# Shaping a minibinder against an ART-PolyVal-like domain

The binder covers a surface of helices, strands and connecting loops, where leucines and phenylalanines lie among glycines and polar residues. It belongs to an ART-PolyVal-like domain-containing protein from Bacteroidota.

Target sequence, possibly one domain of the protein: MNTQISISDTVFYHGTNANFDNFDISMRGSNTEWSNTVHGFFFADKIENALLFGERIIKARLSLKNPIDLRLESIFSIQSQASTIWEILTGEILSNEEALYTLNEEIGLGELGELRDALDTEDANAILVEKGYDGILSSLGNEQIEYIVFSVNQIEQLAN

Starting minibinder, 77 residues: RRGDYPKPAQLAQLQEYLRFFAGSIDEYFPRYQELKRMEASGDFDDADRKELEQVAKNLRKFIDSYFATLAEYEAAR

Backbone model:
Amino acid sequence: MNTQISISDTVFYHGTNANFDNFDISMRGSNTEWSNTVHGFFFADKIENALLFGERIIKARLSLKNPIDLRLESIFSIQSQASTIWEILTGEILSNEEALYTLNEEIGLGELGELRDALDTEDANAILVEKGYDGILSSLGNEQIEYIVFSVNQIEQLAN
Amino acid sequence: RRGDYPKPAQLAQLQEYLRFFAGSIDEYFPRYQELKRMEASGDFDDADRKELEQVAKNLRKFIDSYFATLAEYEAAR
Repeated sequence: MNTQISISDTVFYHGTNANFDNFDISMRGSNTEWSNTVHGFFFADKIENALLFGERIIKARLSLKNPIDLRLESIFSIQSQASTIWEILTGEILSNEEALYTLNEEIGLGELGELRDALDTEDANAILVEKGYDGILSSLGNEQIEYIVFSVNQIEQLAN
Repeated sequence: RRGDYPKPAQLAQLQEYLRFFAGSIDEYFPRYQELKRMEASGDFDDADRKELEQVAKNLRKFIDSYFATLAEYEAAR
């Protein structure tokens, strides 16, 4: 039942076609091929998932302590983040309890494209940071997870 | 996100959405059938009518979303 791995104990992988020695804050959002890079830097917990994004693999440990969980089931089930998701989607501020209820009753599943579009914006990132989130968990499909950190300070690059 | 991921990931995400919409349809459809049966038998008050309208609305949304997602999957495949 526990889907959370020990993030601090896990080696993560970043797949890229770019050639650089170190992650740099100026790289945030610089690869416009993938719109979700507006938030920061992607990692997978399995090499095969990182390879989807490029043939060069960079190993890292991550400091990711308070991610928002944007996997499909989590959006409609986790109360503690629901107010933030609702604010990003609509601009309205509701309590977490009200927001979770309304997400389940009003957004349903027909508006998932609009929700995803709203979530992948600089405005959404600013709200997430303001609320104290330091990253995102989202789905790569097939129950695979992508891990996104907002800052290079969260990345401990490991030797080859 | 459509068009913002490598194609294998896009297809996998769309398949996950299809499963989620199908699961939601499966969750709501039995209640819809029960309410329709109650309507036909006359065992059906104003609260039941309001519930039927909401369940039918939600089912229509789930079905429309499923087929829109399927069309997107077929186009991307």

All structures and binding outcomes here are computer predictions, not measurements. Each step mutates the baseline, the best binder up to that point, and mutations carry forward only when a new baseline is declared.

## The binder's two helices

Step 1. Would R to N at position 19 and S to A at position 65 hurt the binder's grip?

Result: No, predicted binding holds steady. The positions lie in helices 1 and 2, respectively. Neither design docks reliably, so contacts offer no explanation.

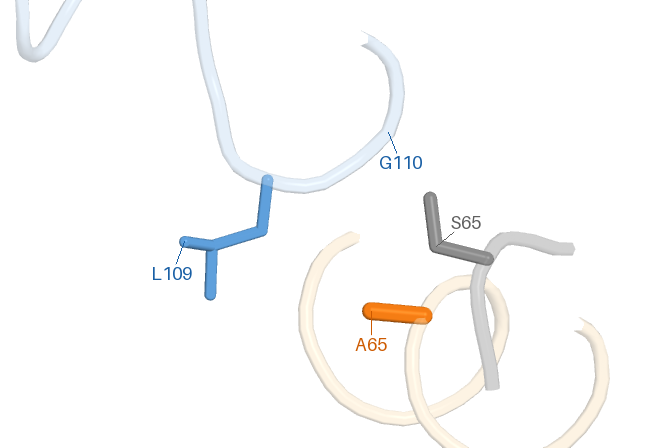
S to A at position 65 near target L109 and G110, with the old side chain gray, the new one orange and target residues blue. Each close-up shows one of several predicted models, with close polar atoms joined by dashes; only those that persist from model to model count as bonds in the text.

Step 2. Does Y to K at position 17 improve binding?

Result: No, predicted binding worsens. Helix 1 trades an aromatic ring for a positive charge, but without a dependable pose the cause is unclear.

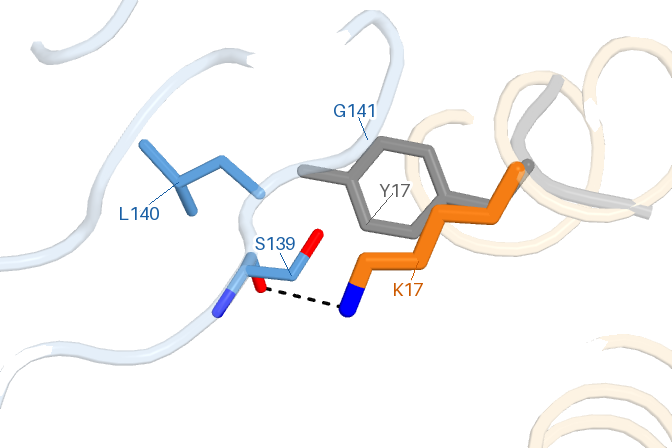
Y to K at position 17 near target S139, L140 and G141, with the old binder overlaid on the new pose.

Step 3. What happens to affinity with A to L at position 9, F to M at 20, N to D at 58 and S to T at 65?

Result: Predicted affinity decreases. Both helices change and the binder's placement stays uncertain, so no single mutation can be blamed.

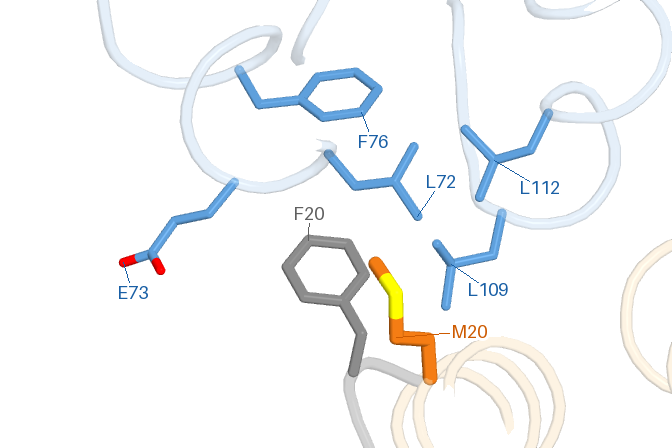
F to M at position 20 near target L72, F76 and L109.

Step 4. How would S to R at position 24 change the interaction?

Result: It is predicted to strengthen it greatly, giving a new baseline. The binder now has a well-defined pose, with R24 on helix 1 hydrogen-bonding to target N104. Arginine plausibly spans a gap that serine cannot.

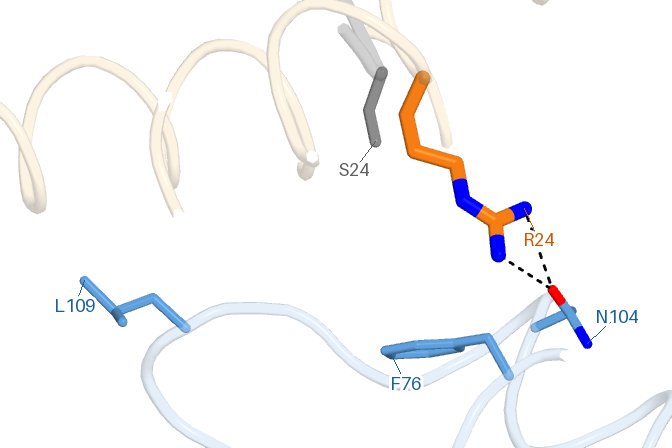
S to R at position 24 near target F76, N104 and L109.

## The N-terminal loop and neighboring helix

Step 5. Weaker or stronger: the binder with R to Q at position 1 and R to K at position 24?

Result: Neither, by prediction. Position 1, in the loop, makes no lasting contact either way. Binder K24 keeps the hydrogen bond to target N104, suggesting that another long, positive donor can serve.

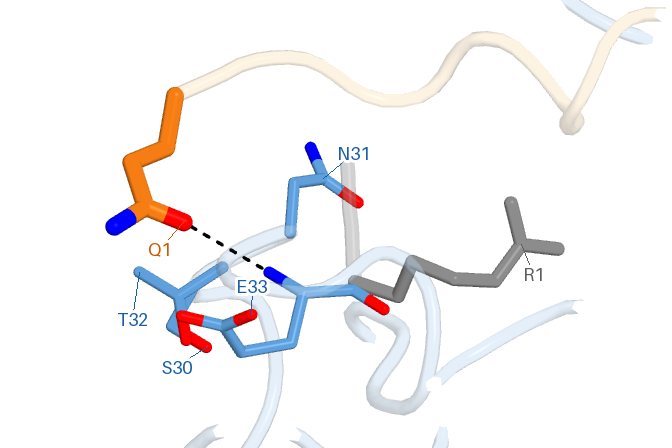
R to Q at position 1 near target S30 to E33, with the old binder overlaid on the new pose.

Step 6. Would A to V at position 9 and Y to E at position 17 hurt the grip?

Result: No, predicted binding improves, and this becomes the baseline. Binder V9 rests against target L140, which alanine only grazes. Binder E17 keeps tyrosine's contact with target L72, gives up L109 and L112, and forms a salt bridge to R116. Binder F21 gains target L112, while binder K61 leaves target E106. Fuller nonpolar packing, charge pairing or both may help.

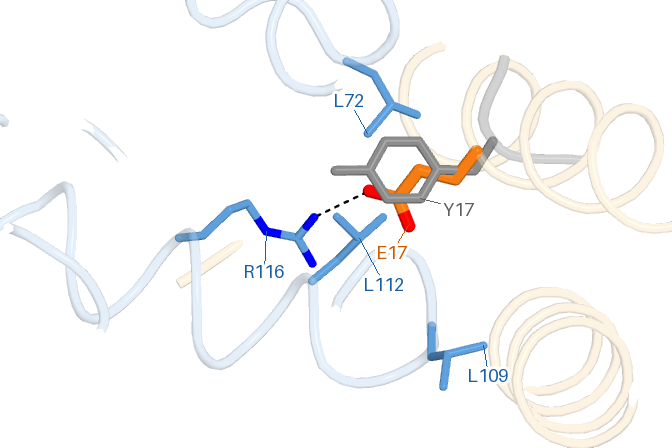
Y to E at position 17 near target L72, L112 and R116.

Step 7. Does combining R to P at position 1, R to A at 2, E to R at 17 and F to A at 62 improve binding?

Result: Yes, in the prediction, making a new baseline. Position 1 loses salt bridges to target D117 and D120, and position 17 loses its bridge to target R116. However, alanine at 2 removes a positive charge near that same arginine. Position 62 is marginal before and after. Binder R24 gains target G108's backbone, and binder R24 and Y28 settle against target L109 as binder S65 leaves it. These gains may outweigh the lost bridges.

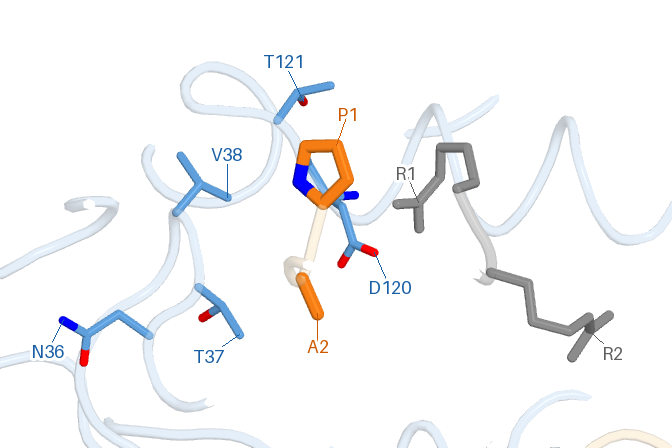
R to P at position 1 and R to A at position 2 near target N36, T37 and D120, with the old binder overlaid on the new pose.

Step 8. What does P to M at position 6 do to affinity?

Result: Predicted affinity decreases. In the loop, proline nestles against target W34, L52 and F53, whereas methionine keeps only W34. Binder Q13 also loses its packing with target L140. The compact, rigid ring seems to fit this nonpolar patch better than a flexible chain.

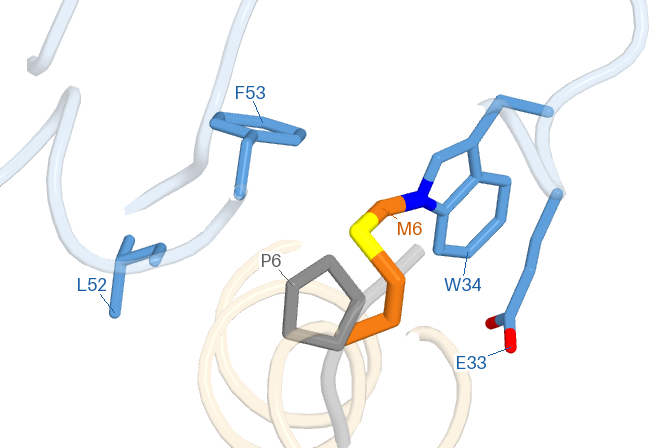
P to M at position 6 near target W34, L52 and F53.

## Helix 1 beside the target's strands

Step 9. How would A to E at position 12 and Q to D at position 13 change the interaction?

Result: It is predicted to weaken sharply. Position 12 still lies against target G141. Position 13 gains a salt bridge to target R116 but loses L140 and the hydrogen bond to the S139 backbone. Aspartate may be too short for that bond, though the added charge at 12 could also cost.

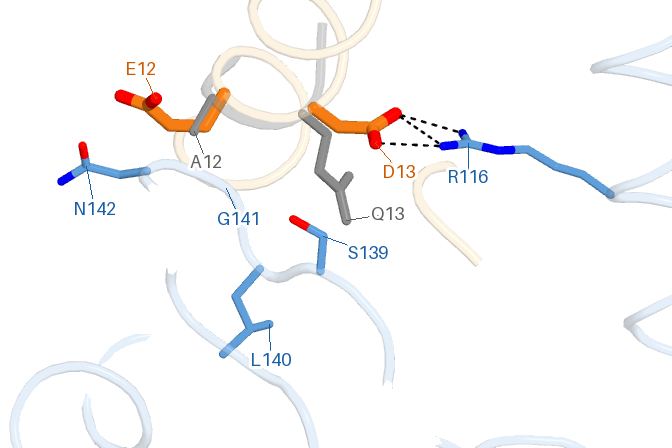
A to E at position 12 and Q to D at position 13 near target R116, S139, L140 and G141.

Step 10. Weaker or stronger: Y to N at position 5, Q to W at 13, R to I at 17 and S to F at 65?

Result: Weaker, as modelled. Position 5 trades target F53, L140 and a hydrogen bond to E146 for a bond to S35. Binder W13 and F65 make packing contacts but forfeit backbone bonds to target S139 and L109, respectively. Position 17 moves from target L72 to L112. The whole pose shifts, obscuring individual effects.

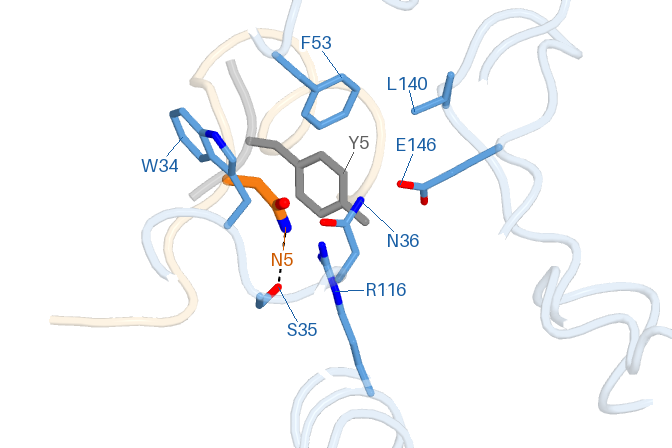
Y to N at position 5 near target S35, F53, L140 and E146.

Step 11. Would R to I at position 17 alone hurt the grip?

Result: No, binding is expected to hold steady. Both side chains lean on target L72, and binder F20 gains target L112. The previous step's loss therefore probably involves its other mutations.

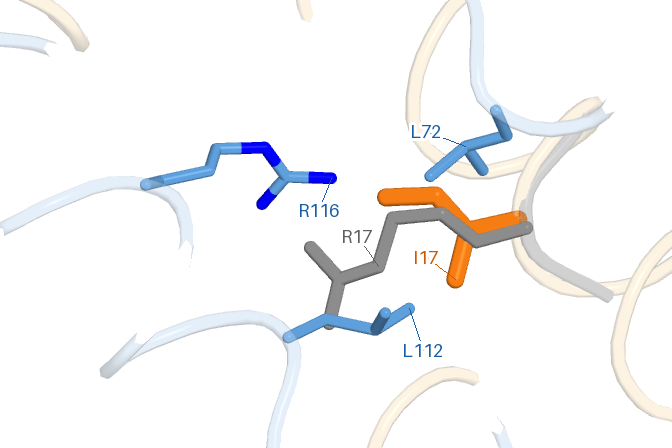
R to I at position 17 near target L72, L112 and R116.

Step 12. Does combining D to T at position 4, A to E at 12, E to D at 16 and F to A at 21 improve binding?

Result: No, predicted binding worsens. Position 4 stays peripheral, position 12 adds target N142, and position 16 keeps its bond to target S139. Alanine at 21 loses the ring's packing against target L109 and L112, while binder R24 and Y28 lose target G108 and L109, respectively. The missing ring is a plausible cause, although E12 also appears in step 9's decline.

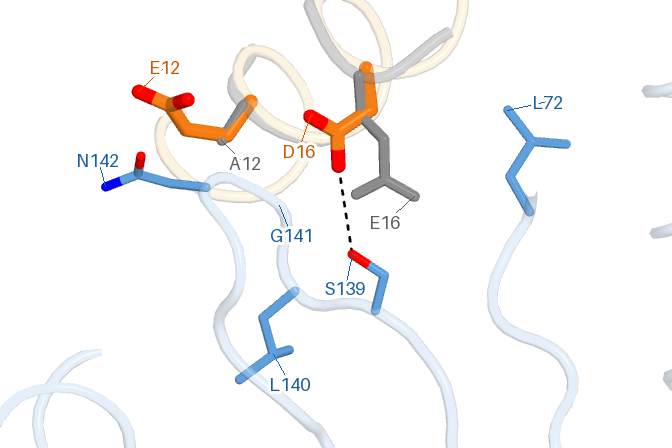
E to D at position 16 and A to E at position 12 near target S139, G141 and N142.

## Around target L72, L109 and R116

Step 13. How does R to A at position 24 affect affinity?

Result: Predicted affinity decreases. Alanine loses the hydrogen bonds to target N104 and the G108 backbone, along with packing against L109. Binder F20 also loses target G108. With serine faring poorly and lysine matching arginine, this site appears to need a long donor.

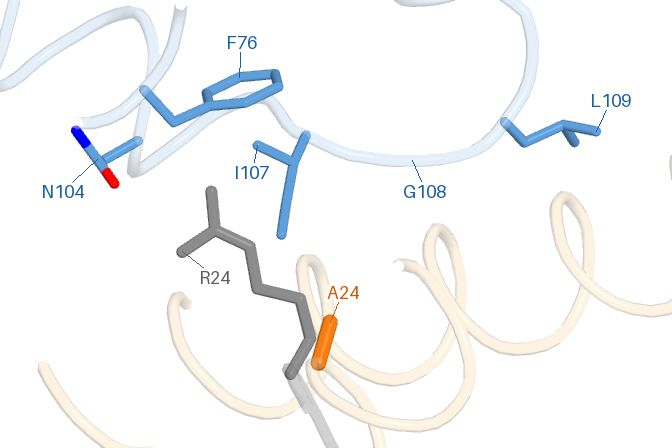
R to A at position 24 near target N104, G108 and L109.

Step 14. How would A to R at position 2 and R to E at position 17 change the interaction?

Result: It is predicted to strengthen, and this becomes the baseline. Binder E17 keeps target L72, adds L112 and restores the salt bridge to R116, while binder E16 also gains target L72. Position 2 moves from brushing target N36 and T37 to placing a like charge near R116. Glutamate thus looks the likelier contributor, but it is not tested alone.

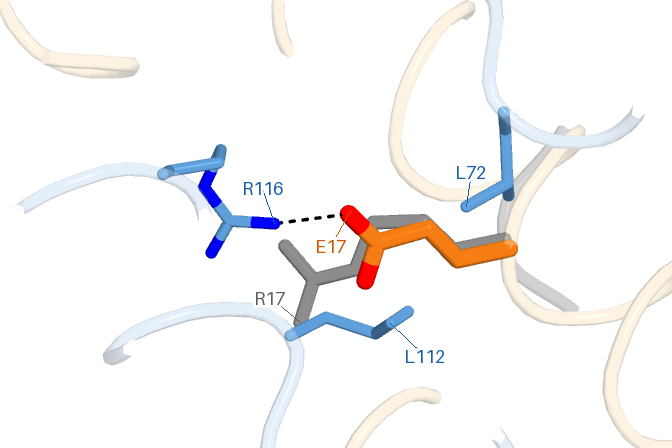
R to E at position 17 near target L72, L112 and R116.

Step 15. Weaker or stronger: F to V at position 20 with F to M at position 21?

Result: Weaker, by prediction. Position 20 exchanges target F76 and G108 for E73 and L109, and position 21 loses target G110. Binder R24's bond to target G108 disappears too, as does some packing by binder E16 and E17. Both replacements are nonpolar, so ring size and shape probably matter.

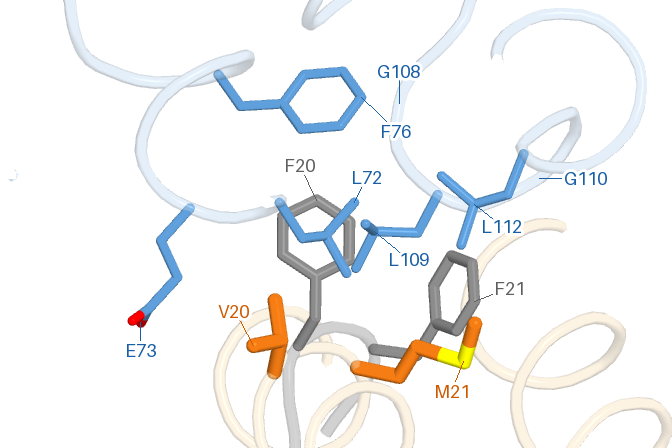
F to V at position 20 and F to M at position 21 near target F76, G108, G110 and L112.

Step 16. Would P to V at position 6, Q to F at 15, E to N at 16 and N to G at 58 hurt the grip?

Result: Yes, predicted binding weakens greatly. Position 6 loses target F53, position 16 loses its bond to target S139 and only skims L72, and position 58 nearly lets go of target L109. Position 15 has no stable contact either way. Losses across the interface may add up.

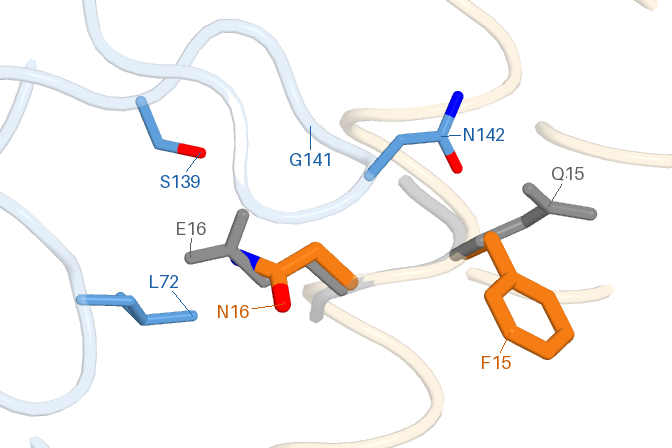
E to N at position 16 and Q to F at position 15, shown with target L72 and S139.

Step 17. Does P to R at position 1 improve binding?

Result: No, it is predicted to be roughly neutral. Proline grazes target D120, whereas arginine approaches the like-charged target R116. Binder D4 nears target D120, and binder P6 gains target W34. The chain end may be mobile enough to tolerate the repulsion.

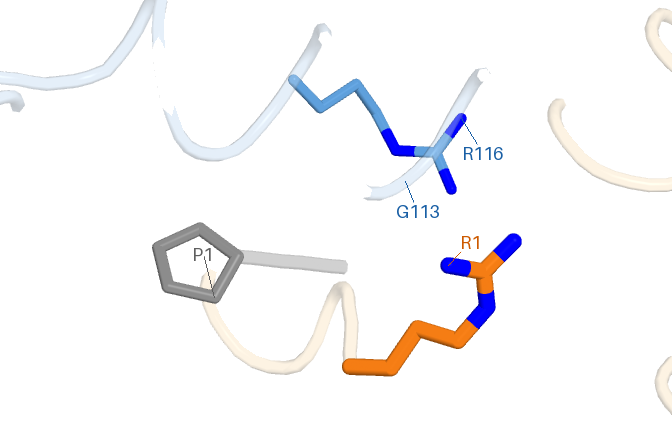
P to R at position 1 near target G113 and R116, with the old binder overlaid on the new pose.

Step 18. What does E to F at position 16 do to affinity?

Result: Predicted affinity decreases. The ring keeps target L72 and adds E73, but cannot hydrogen-bond to S139. Binder E17 also loses target L72. Glutamate seems suited here because its carbon stem packs while its tip accepts a hydrogen bond.

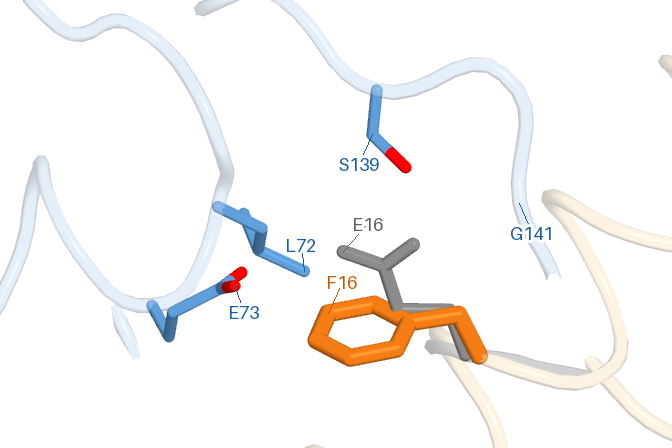
E to F at position 16 near target L72, E73 and S139.

## The whole interface

The best design comes from step 14 and is predicted to bind far better than the start. It carries R to P at position 1, A to V at 9, Y to E at 17, S to R at 24 and F to A at 62.

Final sequence: PRGDYPKPVQLAQLQEELRFFAGRIDEYFPRYQELKRMEASGDFDDADRKELEQVAKNLRKAIDSYFATLAEYEAAR

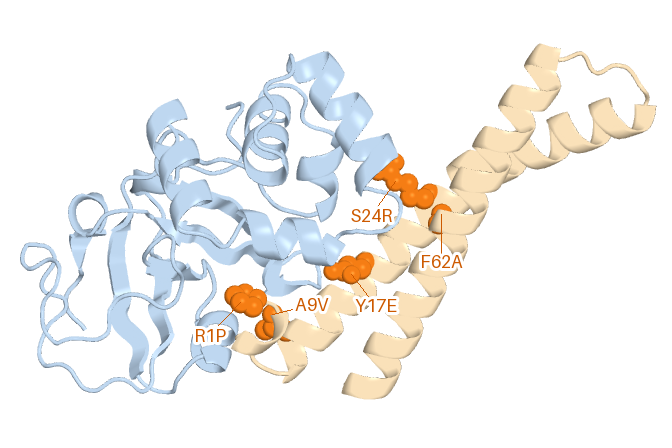
The final complex, with the target pale blue, the binder pale orange and side chains that differ from the start as orange spheres.

Most clearly, the predictions favor a long, positive donor at binder position 24, arginine or lysine, reaching target N104. They also favor proline at 6 against target L52 and F53, and glutamate at 16 between target L72 and S139.

Grouped mutations give less direct support to phenylalanines at 20 and 21 over target L72, F76, L109 and L112, valine at 9 against target L140, and glutamate at 17 opposite target R116. The same holds for keeping binder A12 small and preserving the hydrogen bonds of binder Y5, Q13 and S65.

The predictions disfavor shrinking the side chains at 20, 21 and 24, making 12 and 13 both acidic, and trading hydrogen bonds for aromatic bulk.